Designing a minibinder against a plant yippee-like protein

A lysine on a loop of the target, Protein yippee-like from Viridiplantae, stands out at this site: the 92-residue starting binder meets it with both backbone hydrogen bonds and a salt bridge. All structures and binding outcomes described here come from computation, not experiment.

Target sequence: MPKADTSSIQIRGGQPGVAGAAPQHLTGRKVYSCTTCRSHTADHEEIISKAFTGRHGRAFLVARAVNVQCAKPEDRNLMTGLHTVSDVHCACCNEVLGWRYEMAYDPSQKYKEGKFILEKTKIMKEGSW

Starting binder: QLQPYVVTFKDSEKLAKAMVEVIKERFPDIKVKLLLGALPGEHQVLFELPREERREVSKEVVDRLPLSDEEKERLFNYMMGDSDDEPYFDLN

A model of the two together, with the target as the first chain:
Amino acid sequence: MPKADTSSIQIRGGQPGVAGAAPQHLTGRKVYSCTTCRSHTADHEEIISKAFTGRHGRAFLVARAVNVQCAKPEDRNLMTGLHTVSDVHCACCNEVLGWRYEMAYDPSQKYKEGKFILEKTKIMKEGSW
Amino acid sequence: QLQPYVVTFKDSEKLAKAMVEVIKERFPDIKVKLLLGALPGEHQVLFELPREERREVSKEVVDRLPLSDEEKERLFNYMMGDSDDEPYFDLN
């Protein structure tokens, strides 16, 4: 099979940090995906709690999210106090999915740092589980 | 490596406190805290443990709570992410 040329195979797109990279595929049996484009977002095992509050209703707090991009951090006065957060977008379709906690100023809230809010209305169970 | 897990109780402070006490008694090495939640009447039990221990520890804790068998099953399934229904408990 002839190949076009090596410039099109410079699939740096498969490497972290390269624009246009193909979405990561989670291999677990219970995976959530973006409701808009079905790019995978988080494995069910990453859920810390399903009873958090997002901007528009219920949200999941998860330890890890994939196929996302974080916006510039900004301070917000949340119901649980001041936090620095970054809005989280689907890397595939750019839909806002929630936010990442960068800093929690109340000591009782610091367990959230590095964790993600995913709005329940923005994600769905991928497949039939 | 330790991961945080949070169980949120709405209008069920006594149940949240019961969970904290069961964890302290049965698993004294697990760090557990009682926190206020984001909404009025919400209490949260935050506990930290290795990911691979989550299911077994949660089952033992739920089994010792003052709940009916049906309520225990609903709470456990919700904690494990096996149910989309948010549990509601009305305790005296």

That lysine, Lys50, hydrogen bonds to the backbone of binder Gly81 and Ser83 and pairs with Asp84. Binder Val6 forms a backbone hydrogen bond with target Ile48 and nestles among Ile48, Ser49, Phe52 and Tyr111. The binder's Glu42 and Glu86 pair with target Arg58, and its Arg51 with target Glu46. Each round mutates the current lead, initially this starting design, and is compared with it.

1. With Y5W in the first strand and A38H in a loop, the binder is predicted to bind worse. Trp5 rests on target Ile47 and Ile48, which tyrosine only grazes, and His38 lies against target Phe52 and Thr53, making firmer contact than alanine. These added contacts do not explain the decline.

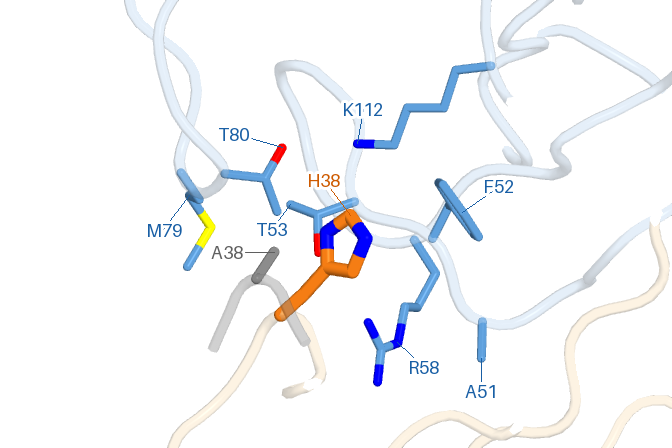
A38H near target Phe52 and Thr53, with the old side chain in gray, the new one in orange and target residues in blue. Throughout, dashed lines are the polar contacts of just the one model drawn; the discussion ignores those that don't recur across predictions.

2. T8E and A38V send computed binding sharply down. On the first strand, Glu8 keeps threonine's contact with target Ala51 and adds a hydrogen bond to Ser49, while Val38 remains peripheral. Binder Leu39 gains target Met79 and Thr80, but Val6 loses target Phe52. Partly burying a carboxylate may cost more than its hydrogen bond returns.

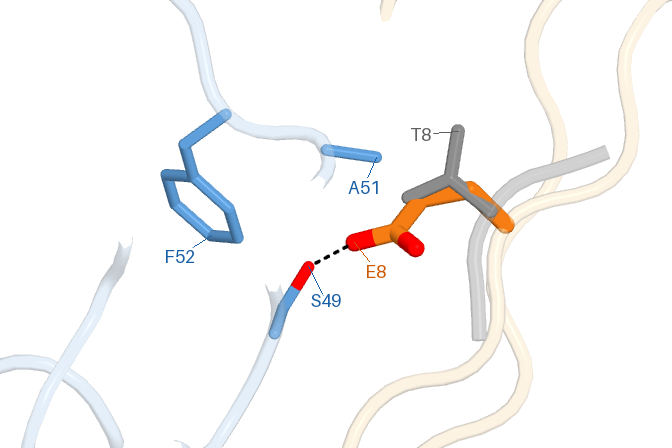
T8E beside target Ser49, Ala51 and Phe52.

3. The predicted effect of L46F, in the third strand, and R51N, in the second helix, is strongly negative. In the current lead, Leu46 leans on target Tyr111, while Arg51 bonds to the target's Glu45 backbone and pairs with Glu46. The variant cannot be placed reliably. A short, neutral asparagine probably cannot replace arginine here, though the bulkier Phe46 may also contribute.

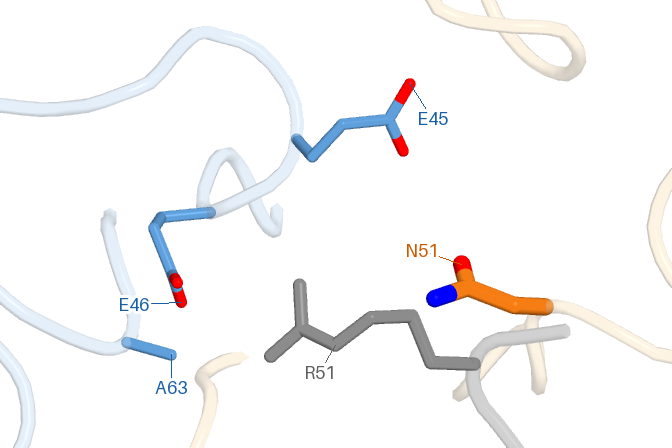
R51N laid onto the earlier design's pose, near target Glu45 and Glu46.

4. Predicted binding is reduced by Y78F in the third helix together with G81Y in the following loop. Phe78 loses tyrosine's faint contact with target Lys50 and Ala51. Tyr81 lies against target Ile47 and Lys50, but glycine's backbone bond to Lys50 disappears, as does Asp84's salt bridge to it. Binder Val6 also loses packing. Glycine may permit a loop shape that larger residues resist.

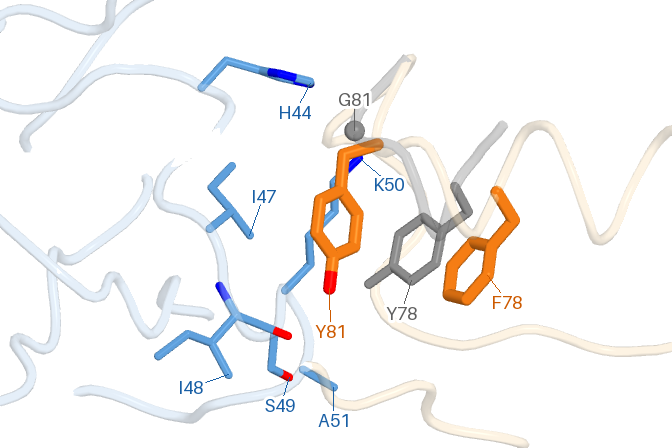
G81Y and Y78F around target Ile47, Lys50 and Ala51.

5. Combining A38T with G81D makes computed binding go down. Thr38, like alanine, only brushes the target. Asp81 trades the backbone bond to target Lys50 for a salt bridge, while binder Asp84 loses its own bridge to that lysine. Contacts with target Phe52 and Ile47 also lapse. The new acid seems to displace an existing partner instead of adding to it.

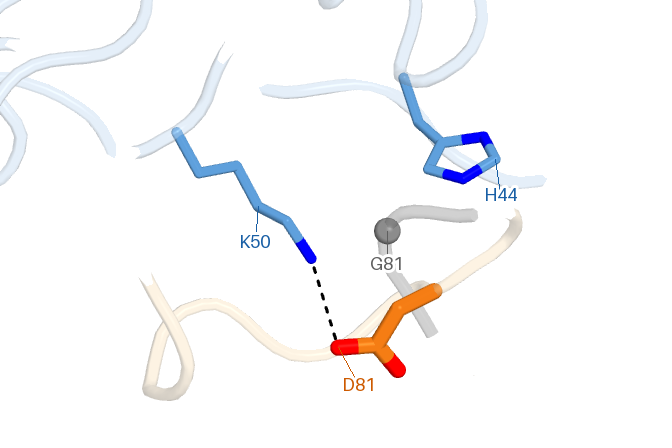
G81D beside target His44 and Lys50.

6. The loop mutations L39A and E86D have a negative predicted effect. Ala39 gives up leucine's light contacts, and Asp86 no longer pairs with target Arg58. New contacts appear elsewhere, but binder Val6 loses some packing and Gly81 its bond to target Lys50. Aspartate keeps glutamate's charge but is a carbon shorter, so reach may matter here.

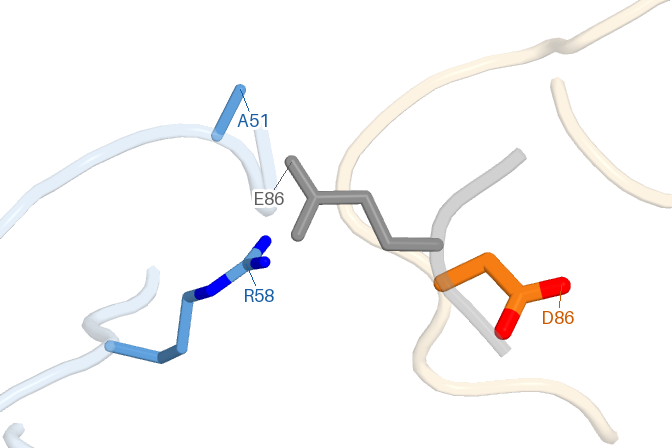
E86D with target Ala51 and Arg58.

7. A binder carrying L39T and R51E is predicted to bind far worse. No dependable bound arrangement emerges. Leu39 only skims the target in the current lead, whereas Arg51 engages target Glu45 and Glu46. Reversing its charge would put an acid beside acids, making repulsion a plausible cause.

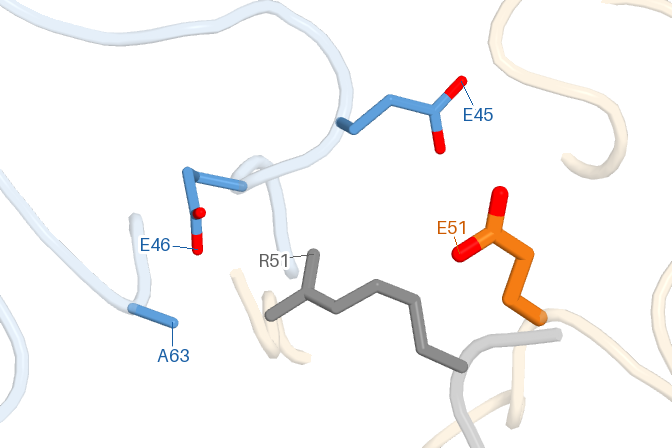
R51E superimposed on the earlier design's pose, beside target Glu45 and Glu46.

8. Y5F and V6I, neighbors on the first strand, greatly reduce predicted binding. Phe5 grazes the same residues as tyrosine, and Ile6 keeps all of valine's partners. The bond to the target's Glu45 backbone passes from binder Arg51 to Arg54. These contacts do not account for so large a drop, although isoleucine's extra carbon might strain a snug fit.

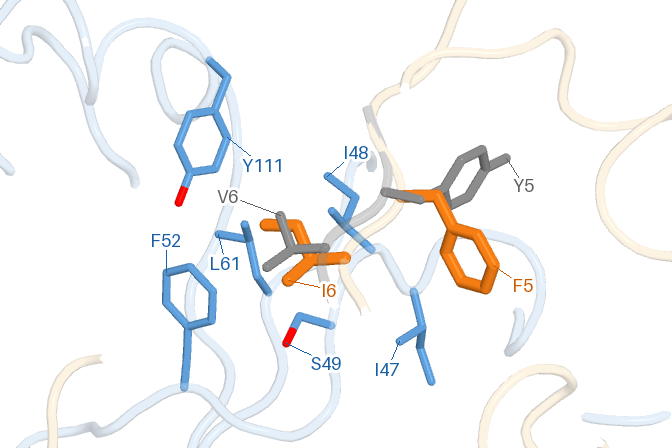
V6I and Y5F among target Ile47, Ile48, Phe52 and Tyr111.

9. Computed binding falls steeply with A38I and R51N. The model finds no convincing placement, so the new contacts are unknown. Ala38 makes little contact to begin with, while Arg51 holds a salt bridge to target Glu46. Since round 3 shares R51N, suspicion falls on losing arginine, though neither round isolates it.

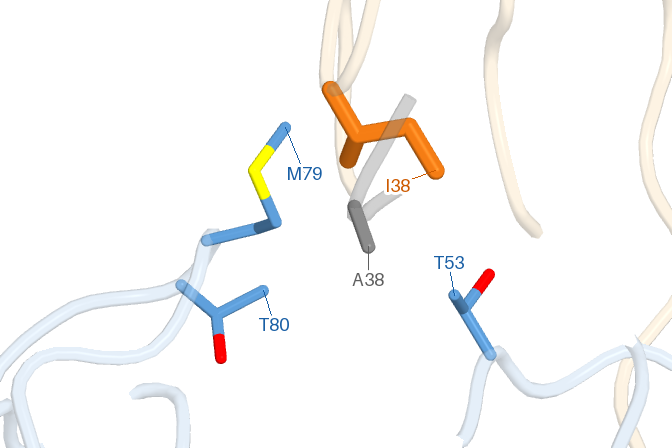
A38I overlaid on the earlier design's pose, near target Thr53, Met79 and Thr80.

10. With A38D and M79A, the binder is predicted to bind better. Where alanine scarcely reaches the target, Asp38 settles against Phe52 and Thr53 and hydrogen bonds to the Thr53 backbone, a good use of a short hydrogen bond acceptor. Binder position 79, in the third helix, has no lasting target contact before or after. Binder Pro4 gains target Tyr111, and Asp82 bonds to target His44. Asp38 offers the likelier explanation, but M79A could act indirectly. Both mutations enter the current lead.

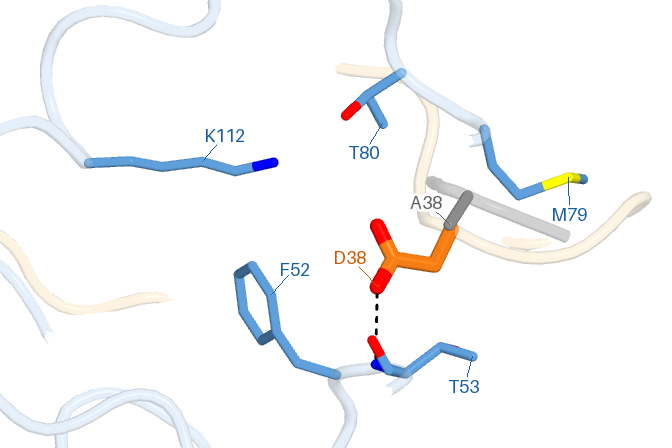
A38D beside target Phe52, Thr53 and Lys112.

11. V6I paired with L46E has a strongly negative predicted effect. In the current lead, Val6 and Leu46 both touch target Tyr111; the variant has no trustworthy bound structure. Glutamate is probably a poor substitute for leucine against that ring, and V6I is already suspect from round 8.

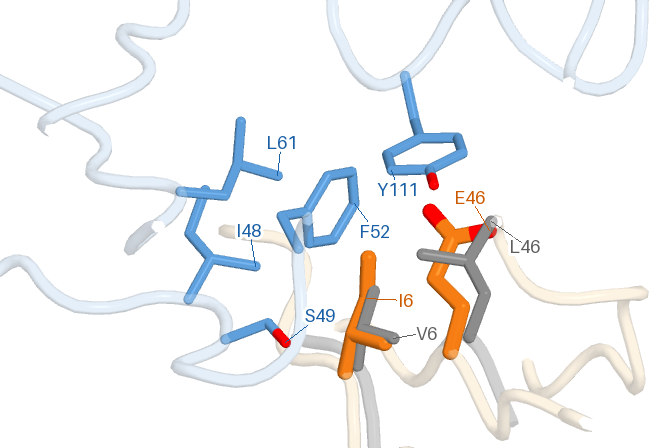
V6I and L46E with target Ile48, Phe52 and Tyr111.

12. Predicted binding is improved by Y5F and Y78F. Each removes a hydroxyl. Phe5 still just brushes target Ile47 and Ile48, but Phe78 now sits against Lys50 and Ala51, whose aliphatic carbons may suit a less polar ring. Binder Pro40 gains target Met79, while Asp82 loses its bond to target His44. This variant becomes the current lead. Both mutations appear in earlier losing pairs, which suggests that G81Y and V6I are the liabilities there, although the background also differs.

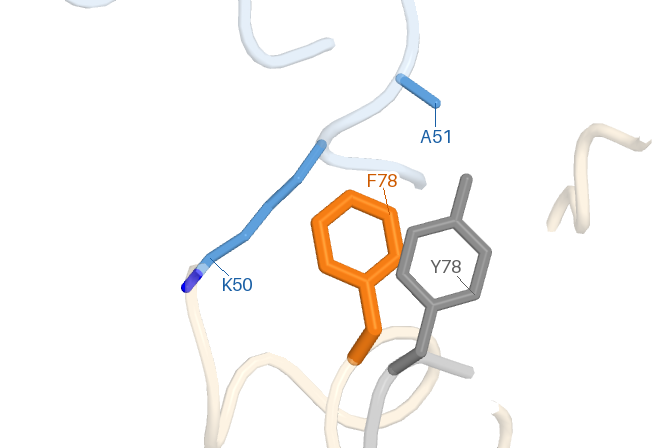
Y78F next to target Lys50 and Ala51.

13. V6L and R51K make computed binding drop substantially. Leu6 retains valine's packing partners but loses the backbone bond to target Ile48. Lys51 holds neither target Glu45 nor Glu46, and binder Pro40 leaves target Met79. Preserving hydrophobicity and charge appears insufficient: valine favors strand geometry, and arginine offers more ways to hydrogen bond than lysine.

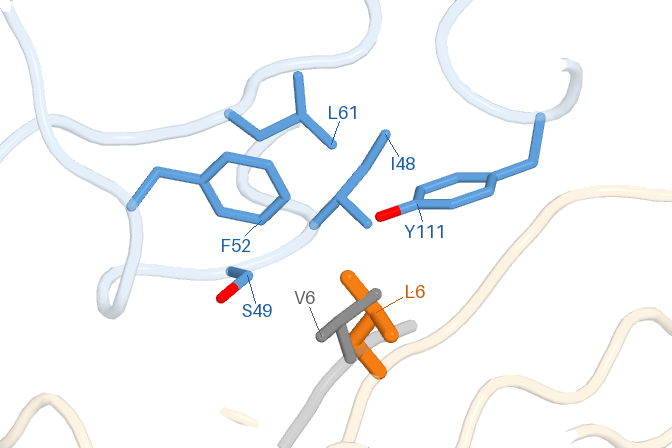
V6L among target Ile48, Ser49, Phe52 and Tyr111.

14. The variant with E42R and S83T is predicted to bind much worse. On the third strand, Arg42 bonds to the target's Ala51 backbone, but glutamate's salt bridge with Arg58 is gone. In the loop, Thr83 loses serine's backbone bond to target Lys50. Binder Asp38 also loses its bond to target Thr53. A positive charge near Arg58 may shift this side of the interface.

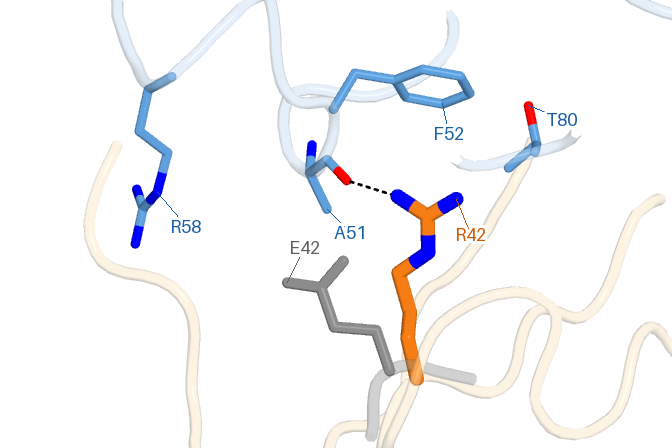
E42R near target Ala51 and Arg58.

15. For F5W with P40F, predicted binding is greatly reduced. The current lead's Phe5 lightly touches target Ile47 and Ile48, and its loop residue Pro40 rests on target Met79. The variant's placement is too uncertain to read. Larger rings could crowd the interface, or removing proline could loosen the loop carrying Asp38.

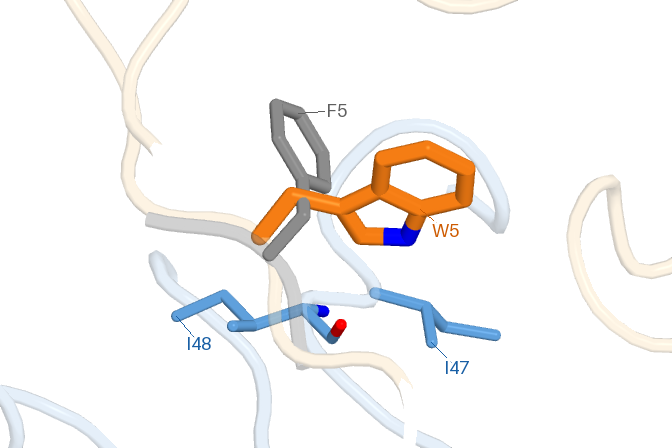
F5W beside target Ile47 and Ile48.

16. F5V and E42N bring computed binding far down. Neither new residue keeps a stable target contact, so the salt bridge from position 42 to target Arg58 vanishes. Hydrogen bonds from binder Val6 to target Ile48 and from Asp38 to target Thr53 also go. Together with round 14, this suggests that position 42 needs its negative charge, though F5V may separately disturb the first strand.

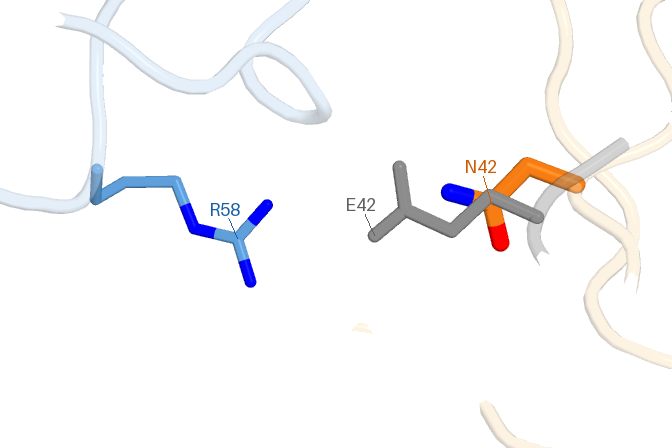
E42N with target Arg58.

17. The predicted effect of D38S and D82N is markedly negative. Both remove a loop charge. Ser38 hydrogen bonds to target Thr53, but without aspartate's backbone bond and packing. Position 82 stays peripheral, while binder Pro40 loses target Met79 and Phe78 loses target Lys50. Either the altered grip on Thr53 or weaker attraction to the target's basic residues could be responsible.

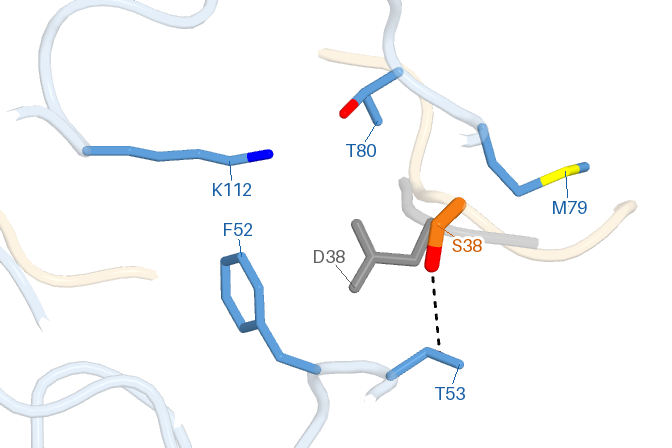
D38S near target Phe52, Thr53 and Met79.

18. With Q3W in the first strand and Q44I in the third, the design is predicted to bind worse. Gln3 hardly reaches target Ala63, whereas Trp3 covers it along with Glu46 and Ile48. However, Ile44 loosens glutamine's contact with target Phe52, and binder Val6 and Arg54 lose their bonds to the target backbone at Ile48 and Ile47, respectively. The added surface apparently does not repay those losses.

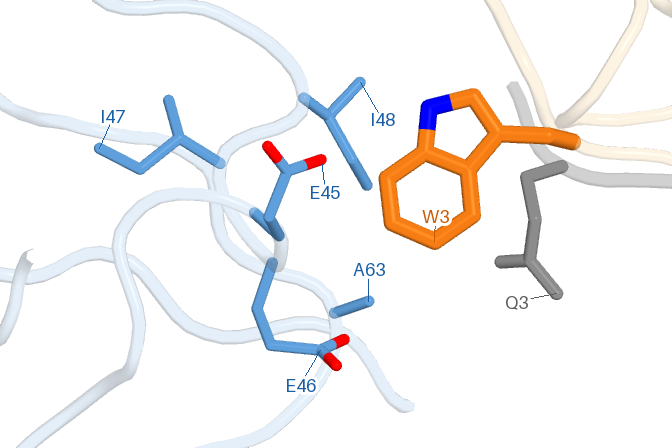
Q3W beside target Glu46, Ile48 and Ala63.

The best design overall comes from round 12. It carries Y5F, A38D, Y78F and M79A, has a confidently modelled interface, and is predicted to bind far better than the start.

Final binder: QLQPFVVTFKDSEKLAKAMVEVIKERFPDIKVKLLLGDLPGEHQVLFELPREERREVSKEVVDRLPLSDEEKERLFNFAMGDSDDEPYFDLN

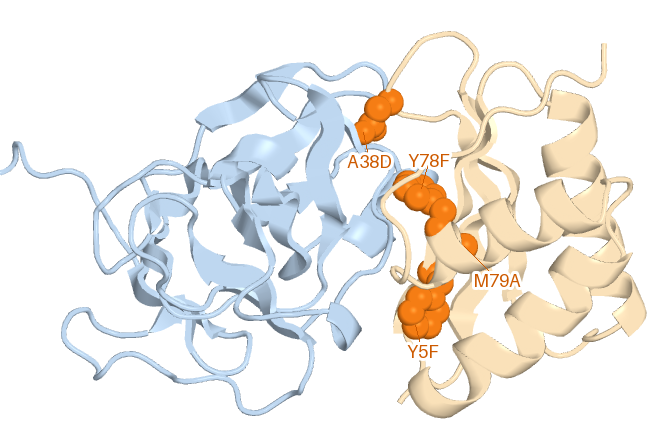
The whole final complex, with the target in pale blue, the binder in pale orange and side chains that differ from the start as orange spheres.

Because the mutations come in pairs, preferences at single positions remain inferences. At the center, the predictions favor a compact valine at binder position 6, bonded to the target's Ile48 backbone. Around it, binder Pro4 and Leu46 meet target Tyr111, Gln44 meets Phe52 and Thr8 meets Ala51. They also favor aspartate at 38 for the target's Thr53 backbone, proline at 40 against target Met79, and phenylalanine at 78 against target Lys50 and Ala51.

Among the charged contacts, the predictions favor arginine at binder position 51 facing target Glu45 and Glu46, and glutamates at 42 and 86 facing target Arg58. Target Lys50 appears best served by the binder loop that keeps Gly81, Ser83 and Asp84. The changes to avoid, on these predictions, are enlarging Val6 or Gly81, putting a charge at 8 or 46, shortening or reversing salt bridge partners, and adding bulky rings at the expense of backbone hydrogen bonds.